# Shaping a minibinder for a DUF4359 protein

The target is a DUF4359 domain-containing protein from Cyanobacteriota, possibly a single domain of the full protein.

Target sequence: MILDLPDVVRFLTPMNFRASVVLSLLACGTTVWGIDAMVAPIAVQAYTSRIEVMLDRAPNETYDGLVRRAELVARTAAQRGFDRDLLASEVSVVVVGRNGGMAAPVVTLWVSRSQWQSRPETRRWATYYRNAAPLIGF

The starting binder has 70 residues: GVEEVYFTAESLRELQELPGGEPPMRVVRLRRKDGSTEDVAVPVLPDGRLLLFEDPDVVEVTEQPLPPAQ

Here is the predicted structure of the unmutated complex.
Amino acid sequence: MILDLPDVVRFLTPMNFRASVVLSLLACGTTVWGIDAMVAPIAVQAYTSRIEVMLDRAPNETYDGLVRRAELVARTAAQRGFDRDLLASEVSVVVVGRNGGMAAPVVTLWVSRSQWQSRPETRRWATYYRNAAPLIGF
Amino acid sequence: GVEEVYFTAESLRELQELPGGEPPMRVVRLRRKDGSTEDVAVPVLPDGRLLLFEDPDVVEVTEQPLPPAQ
């Protein structure tokens, strides 16, 4: 589901997420792309680079440990999302944690390029899901 | 716009702006084309919709009761 492409950047760009990011934006924007194509030539294209990363629980890792790893991964993913895609005005990152065959989001963030440039800090922009910890066996 | 069912920029923004901090969670069972299943904890949006990951192999999603608190 979330991790389908075992490439060198598997943890930061699983599956064809760069193409999926464009496709997902177009799918969301496809609902309105006929209108946007007629009205906005280029100026206000809120183009979101979407990145999903899967993290498996390490042996004996606490939930807080998993969260800290997820925060580091999310920061790297956000920075690379902006660096690799000059058209991206926004990045969204979803870090999924897996434990014992169950999965849940651990850290997600949505951030514009200007927000990230002013404060490149995951904790500033992230959403956490700590109440999922007991649901996935922590 | 179209109602969001998946993790998108808009749904993540809604979660990010939650005044209570973290969203409530539910557990869903995903059944895939090969018959395998997986349980996933997913957030609930303020309007009650569940946020799911996009997965073209998933053919059925069934909400599960929450396990007893431990």
């Amino acid at each position: 589901m979330i991790l389908d492409l075992p490439d060198v950047v598997r943890f930061l760009t699983p599956m064809n997420f760069r193409a999926s990011v464009v496709l997902s934006l177009l799918a969301c924007g496809t609902t309105v792309w006929g209108i946007d194509a007629m009205v906005a030539p280029i100026a206000v294209q809120a183009y979101t680079s979407r990145i999903e990363v899967m993290l498996d629980r390490a042996p004996n890792e606490t939930y807080d440990g998993l969260v800290r790893r997820a925060e580091l991964v999310a920061r790297t993913a956000a920075q690379r999302g902006f660096d690799r895609d000059l058209l991206a005005s926004e990045v969204s990152v979803v870090v999924v944690g897996r434990n014992g065959g169950m999965a849940a989001p651990v850290v997600t963030l949505w951030v514009s390029r200007s927000q990230w440039q002013s404060r490149p800090e995951t904790r500033r922009w992230a959403t956490y899901y700590r109440n999922a910890a007991p649901l996935i066996g922590f | 716009g179209v109602e969001e069912v998946y993790f998108t920029a808009e749904s993540l923004r809604e979660l990010q702006e939650l005044p209570g901090g973290e969203p409530p969670m539910r557990v869903v069972r995903l059944r895939r084309k090969d018959g395998s299943t997986e349980d996933v904890a997913v957030p609930v949006l303020p309007d009650g919709r569940l946020l799911l990951f996009e997965d073209p192999d998933v053919v059925e999603v069934t909400e599960q009761p929450l396990p007893p608190a431990q």

The site spans target strands carrying Val94, Ala103, Pro105 and Trp110, and a neighbouring stretch of loop and helix from Trp125 to Leu135. All structures and binding effects here come from computed models of the complex, and none is measured.

Each mutant is made from the working design, the best binder so far. Mutations always belong to the binder.

## Mutant 1

Problem: What do Val2→Leu in a loop, Arg13→Tyr in the helix and Met25→Ser in strand 2 do together?

Solution: The modelled interface deteriorates sharply, and the binder cannot be placed reliably. Met25 originally lies against target Pro105, Tyr129, Asn131 and Ala132, and Arg13 against target Trp110, while Val2 has no stable partner. Small, polar serine probably covers that largely nonpolar patch poorly, though its effect is not isolated.

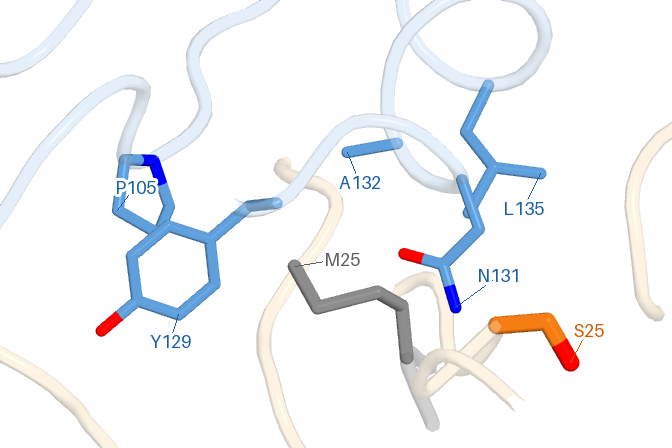
Met25→Ser on the earlier pose near target Pro105 and Tyr129, with the old side chain gray, the new one orange and target residues blue. In every panel, a dashed line is a polar contact in that particular model; the text follows the consensus of the predictions, so the two can differ.

## Mutant 2

Problem: How does the loop mutation Phe53→His fare?

Solution: The modelled interface holds about level, so the working design stays. Phenylalanine touches target Val94, Val96 and Pro105; in a shifted pose, the more polar histidine keeps only Val96. The broader hydrophobic contact seems dispensable here.

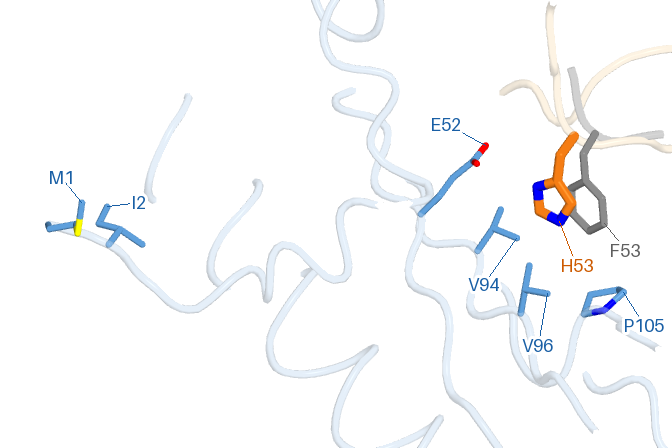
Phe53→His beside target Val94, Val96 and Pro105.

## Mutant 3

Problem: What follows from Gln16→Arg in the helix with Val27→Phe in strand 2?

Solution: The modelled interface improves, and both mutations are kept. As the pose shifts, Arg16 retains glutamine's packing and hydrogen bond at target Trp110 and trades a bond to Trp125's backbone for packing on that residue. It also hydrogen-bonds to target Gln115 and, through its backbone, Thr127. Arginine's long stem and polar tip plausibly suit these tryptophans, but Phe27, which meets target Leu135 as valine did, may contribute.

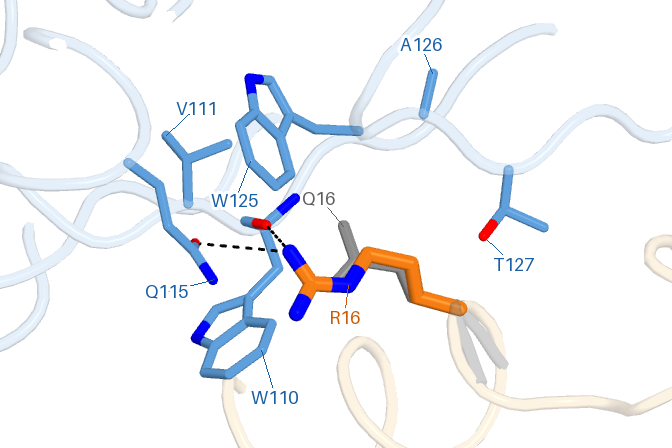
Gln16→Arg among target Trp110, Gln115, Trp125 and Thr127.

## Mutant 4

Problem: What is the effect of Phe53→Val?

Solution: The modelled interface is about as good as before, and valine is not adopted. The shorter side chain only grazes target Glu52, Val94 and Val96. The binder shifts, breaking Arg16's bond to target Gln115 and Glu54's salt bridge to target Arg50. The contacts do not explain why these losses cost so little.

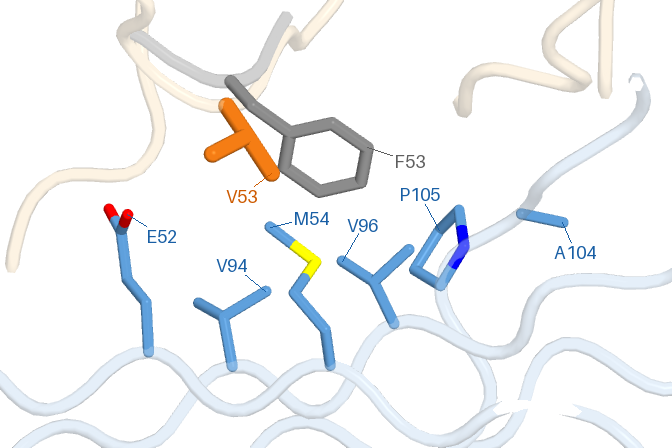
Phe53→Val near target Glu52, Val94 and Val96.

## Mutant 5

Problem: How does the helix respond to Ala9→Tyr and Leu15→Gln?

Solution: The modelled interface deteriorates severely, leaving no trustworthy pose. Previously, Ala9 rests on target Thr48 and Leu15 on target Tyr129. Tyrosine may be too bulky for the first spot, or glutamine too polar for the second.

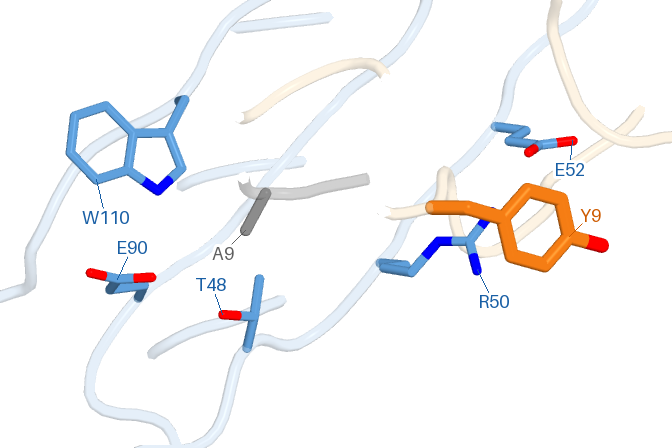
Ala9→Tyr on the earlier pose, near target Thr48, Arg50 and Trp110.

## Mutant 6

Problem: What happens with the loop mutations Glu22→Asp and Leu66→Phe?

Solution: The modelled interface deteriorates. Glu22 lies against target Tyr128 and Arg130, forming a salt bridge with Arg130 and bonding to its backbone. Asp22 reaches only target Asn131, while Phe66 preserves contact with target Leu135. Binder Arg16 and Met25 also lose some contacts. Aspartate keeps the charge, so its shorter reach is a plausible cause.

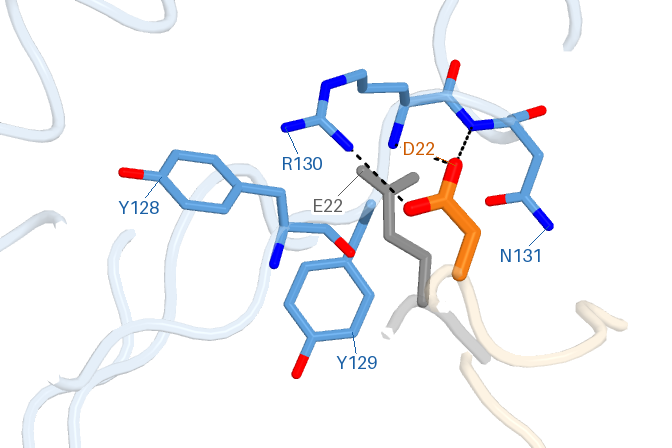
Glu22→Asp beside target Tyr128, Arg130 and Asn131.

## Mutant 7

Problem: What does Phe7→Asp do in the loop before the helix?

Solution: This mutation improves the modelled interface and joins the working design. Position 7 gives up hydrophobic contact with target Val94 and Pro105 for a salt bridge with target Arg50. Binder Phe53 still covers that nonpolar pair, which may make the exchange affordable.

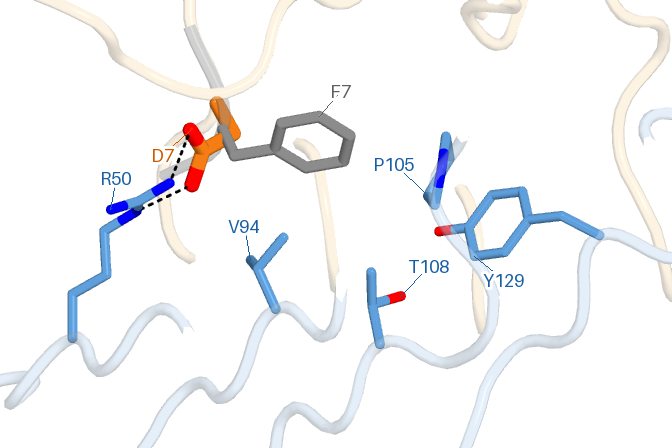
Phe7→Asp with target Arg50, Val94 and Pro105.

## Mutant 8

Problem: How do Asp7→His, Glu22→Arg and Met25→Phe fare together?

Solution: The modelled interface deteriorates greatly, and no dependable pose emerges. The acids that paired with target Arg50 and Arg130 are gone, and Arg22 may repel the latter. A rigid ring also replaces flexible methionine beside target Tyr129. Any of these could be responsible.

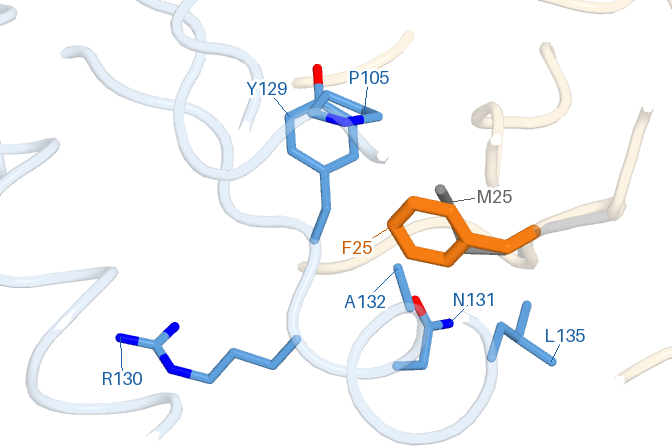
Met25→Phe on the earlier pose, near target Pro105, Tyr129 and Leu135.

## Mutant 9

Problem: What comes of pairing Glu38→Leu in strand 3 with Phe53→His?

Solution: A large deterioration of the modelled interface follows. Position 38 swaps a salt bridge with target Arg98 for packing along Gly101, Met102 and Ala103. Position 53 leaves target Val94, Pro105 and Thr108 to hydrogen-bond with Glu52, and binder Met25 also loses Pro105. With phenylalanine at neither 7 nor 53, this hydrophobic patch probably lacks cover.

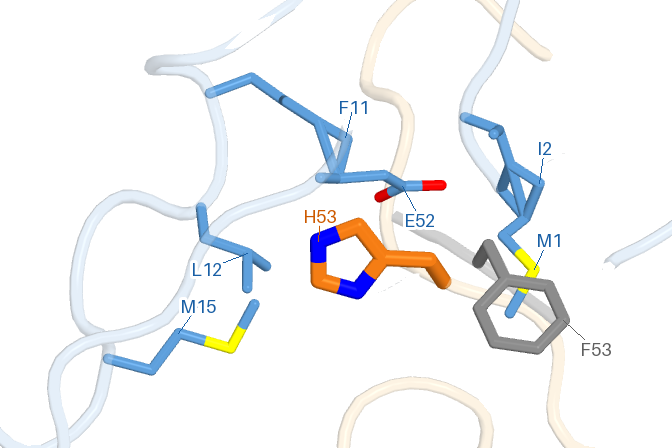
Phe53→His near target Met15 and Glu52, with the old binder superposed on the new pose.

## Mutant 10

Problem: What happens when Asp7→Phe accompanies Glu38→Leu and Phe53→His?

Solution: The modelled interface improves, and all three are carried forward. In a shifted pose, Phe7 gives up aspartate's salt bridge and covers target Val94 and Pro105. His53 settles on target Met54 and Val96, and Leu38 against target Arg98 and Gly101 through Ala103.

Only position 7 differs from mutant 9, so phenylalanine is decisive in this setting, although aspartate was preferred in mutant 7. The patch appears to need a ring, which either binder position can supply.

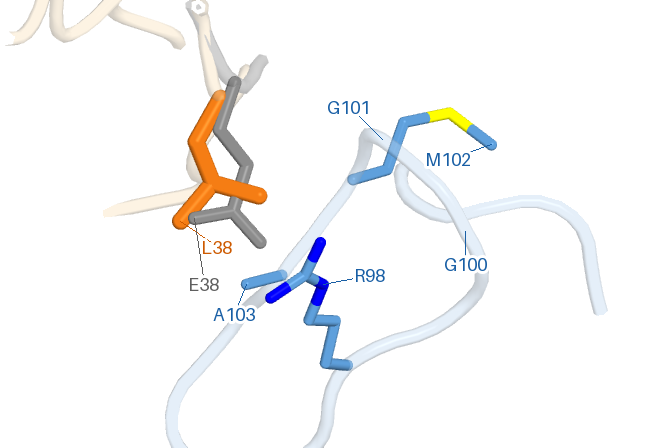
Glu38→Leu near target Arg98, Met102 and Ala103, with the old binder superposed on the new pose.

## Mutant 11

Problem: What do Glu54→Asp in a loop and Thr62→Asp in strand 5 bring?

Solution: The modelled interface deteriorates. Asp54 keeps the backbone hydrogen bond to target Glu52 and adds a salt bridge with Arg50, while position 62 loses only a faint touch on target Val9. These contacts do not account for the decline.

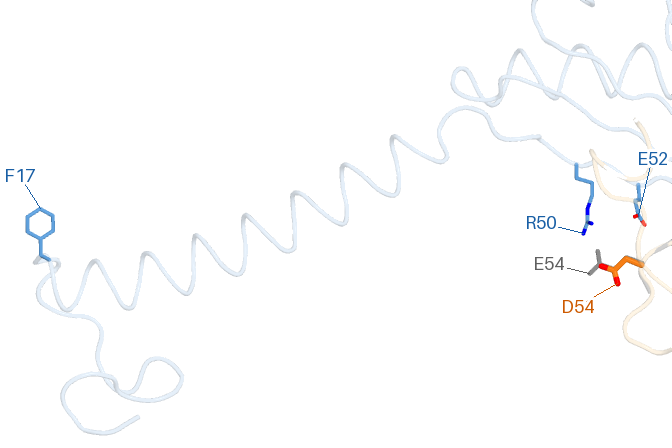
Glu54→Asp beside target Phe17, Arg50 and Glu52.

## Mutant 12

Problem: How do Glu3→Asp and Glu4→Ala in strand 1 combine with Arg13→Glu?

Solution: Together they make the modelled interface deteriorate. Alanine removes Glu4's packing and salt bridge with target Arg10, a plausible cost. Glu13 still leans on target Trp110 despite the charge reversal, and position 3 has no lasting contact either way. Binder Met25 also loses target Tyr129.

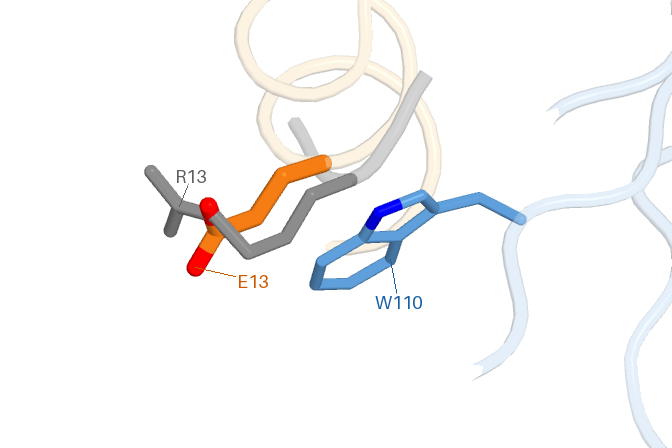
Arg13→Glu next to target Trp110.

## Mutant 13

Problem: What results from Glu22→Asp with Met25→Phe?

Solution: The modelled interface deteriorates steeply. Position 22 lets go of target Tyr128, Tyr129 and Arg130, holding only Asn131. Phe25 gains target Asn131 and Ala132 but loses Pro105, and the binder shifts. The echo of mutant 6 suggests that glutamate's length matters, although neither mutant tests it alone.

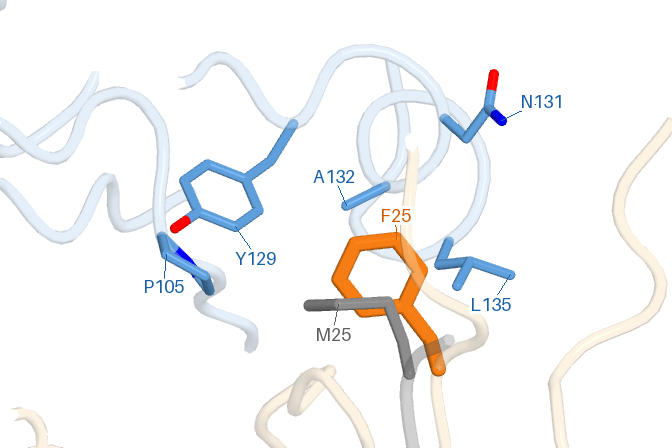
Met25→Phe among target Pro105, Tyr129, Asn131 and Leu135.

## Mutant 14

Problem: What is the effect of Glu3→Ala, Leu15→Phe and Glu54→Asp?

Solution: The modelled interface deteriorates substantially. Leu15 sits against target Tyr129, whereas Phe15 merely brushes it and Thr127. Position 54 loses its backbone bond to target Glu52, and position 3 remains unengaged. The larger ring may fit badly and displace the helix, consistent with the altered pose.

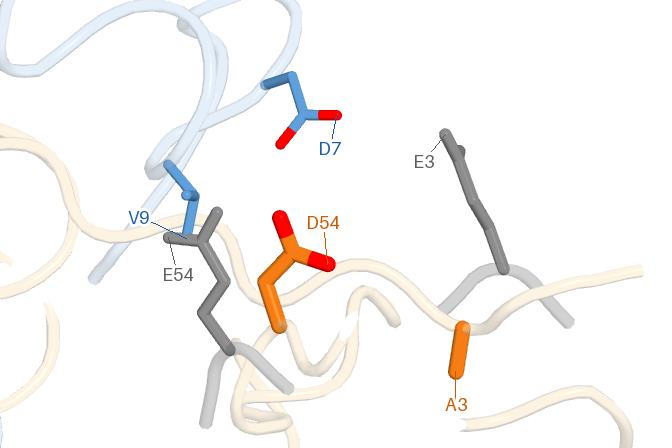
Glu54→Asp and Glu3→Ala with target Asp7 and Val9, the old binder superposed on the new pose.

## Mutant 15

Problem: How do Val5→Tyr in strand 1, Phe7→Gln and Leu15→Met fare?

Solution: The modelled interface deteriorates heavily. Polar Gln7 abandons target Val94 and Pro105, its backbone bonding to Arg50 instead. Position 15 moves from target Tyr129 to Thr127 as the pose changes, and position 5 has no steady partner before or after. As in mutant 9, leaving the hydrophobic patch without phenylalanine may be costly.

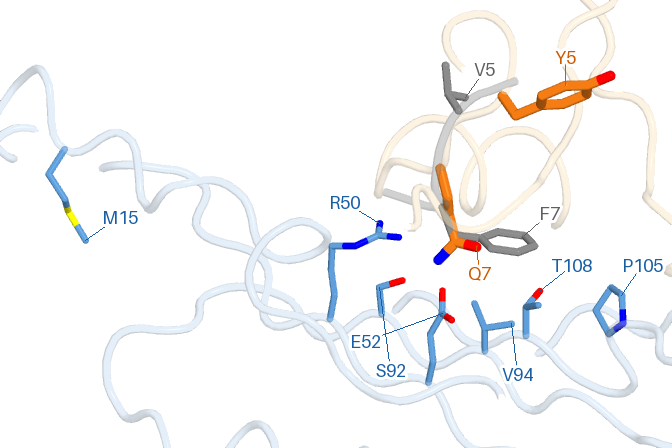
Phe7→Gln and Val5→Tyr with target Arg50, Val94 and Pro105.

## Mutant 16

Problem: What does Ala69→Pro do near the binder's C-terminus?

Solution: The modelled interface is essentially unchanged, and the working design stays. Neither residue steadily contacts the target, so stiffening this tail probably matters little.

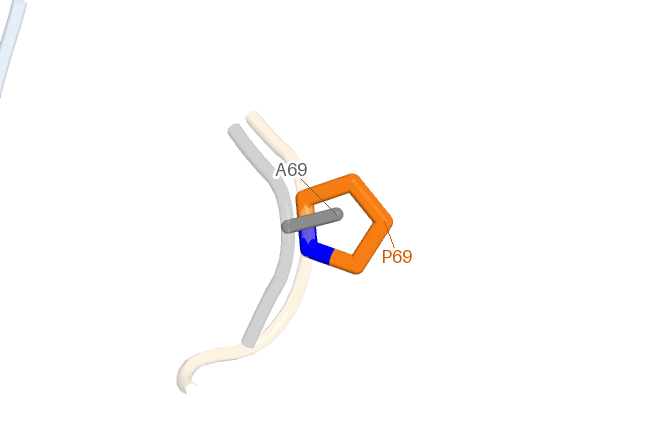
Ala69→Pro, with no target residue near enough to draw.

## Mutant 17

Problem: What follows from Arg13→Met and Arg16→Ile in the helix, plus Pro67→Val in the tail?

Solution: The modelled interface deteriorates drastically, and the binder's placement becomes uncertain. Both arginines previously lie on target Trp110, and Pro67 on target Leu135. Isoleucine's short, branched side chain cannot reproduce Arg16's hydrogen bond to the Trp110 backbone, which may be part of the cause.

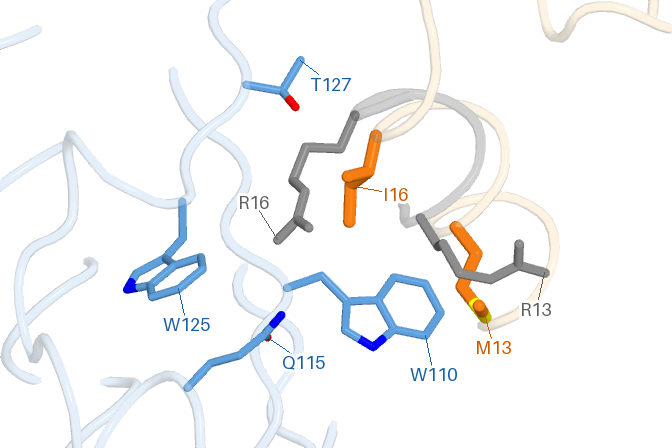
Arg16→Ile and Arg13→Met near target Trp110 and Trp125.

## Mutant 18

Problem: What happens with Tyr6→Val in strand 1, Leu12→Val in the helix and Asp39→Asn in strand 3?

Solution: The modelled interface deteriorates sharply, and the pose moves. Position 6 loses target Leu12 and only skims Arg50 and Glu52. Binder Val12 keeps target Thr108 and gains Trp110 but loses Ser92 and Val94. Asn39 preserves the backbone pairing with target Gly101 and Ala103, so the two shortened side chains are the likelier causes.

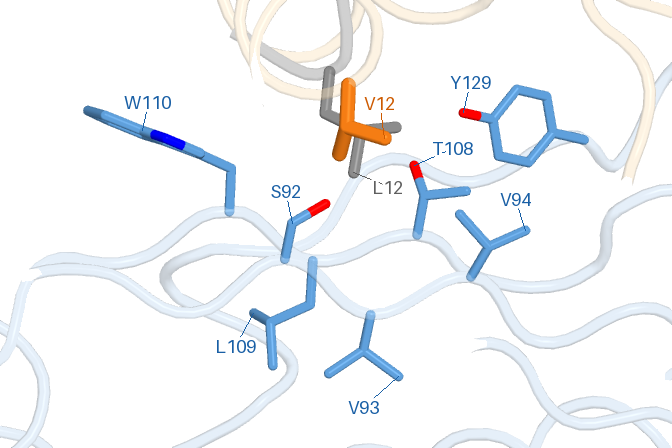
Binder Leu12→Val near target Ser92, Val94, Thr108 and Trp110.

## What this target wants

The best design is mutant 10, which differs from the start by Gln16→Arg, Val27→Phe, Glu38→Leu and Phe53→His. Its modelled interface is greatly improved over the start and is predicted with confidence.

Final sequence: GVEEVYFTAESLRELRELPGGEPPMRFVRLRRKDGSTLDVAVPVLPDGRLLLHEDPDVVEVTEQPLPPAQ

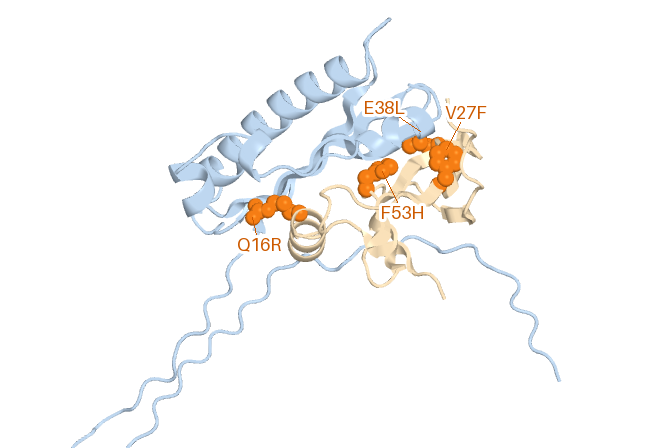
The final complex, with the target pale blue, the binder pale orange and side chains that differ from the start as orange spheres.

The predictions favor hydrophobic cover for target Val94 and Pro105. Binder Phe7 provides it, assisted by Leu12 and Met25. Aspartate at 7 is favored with Phe53 and Glu38 present, but not with His53 and Leu38, so these positions are best chosen together.

Around target Tyr129, the models favor aliphatic Leu15 and flexible Met25, with glutamate at 22 long enough to reach the target backbone at Arg130. Beside target Trp110 and Trp125, they favor arginine at 16, which can both pack and donate hydrogen bonds. Binder residues 39 and 41 pair backbone to backbone with target Ala103, with nonpolar Leu38 alongside, and acidic Glu4 meets target Arg10.

The predictions discourage shortening binder residues 6, 12 or 22, placing aromatic rings at 9, 15 or 25, and making 15 or 25 polar. These cautions come from combined mutations, so individual blame is uncertain. The clearest thing to avoid, according to the models, is polar side chains at both 7 and 53.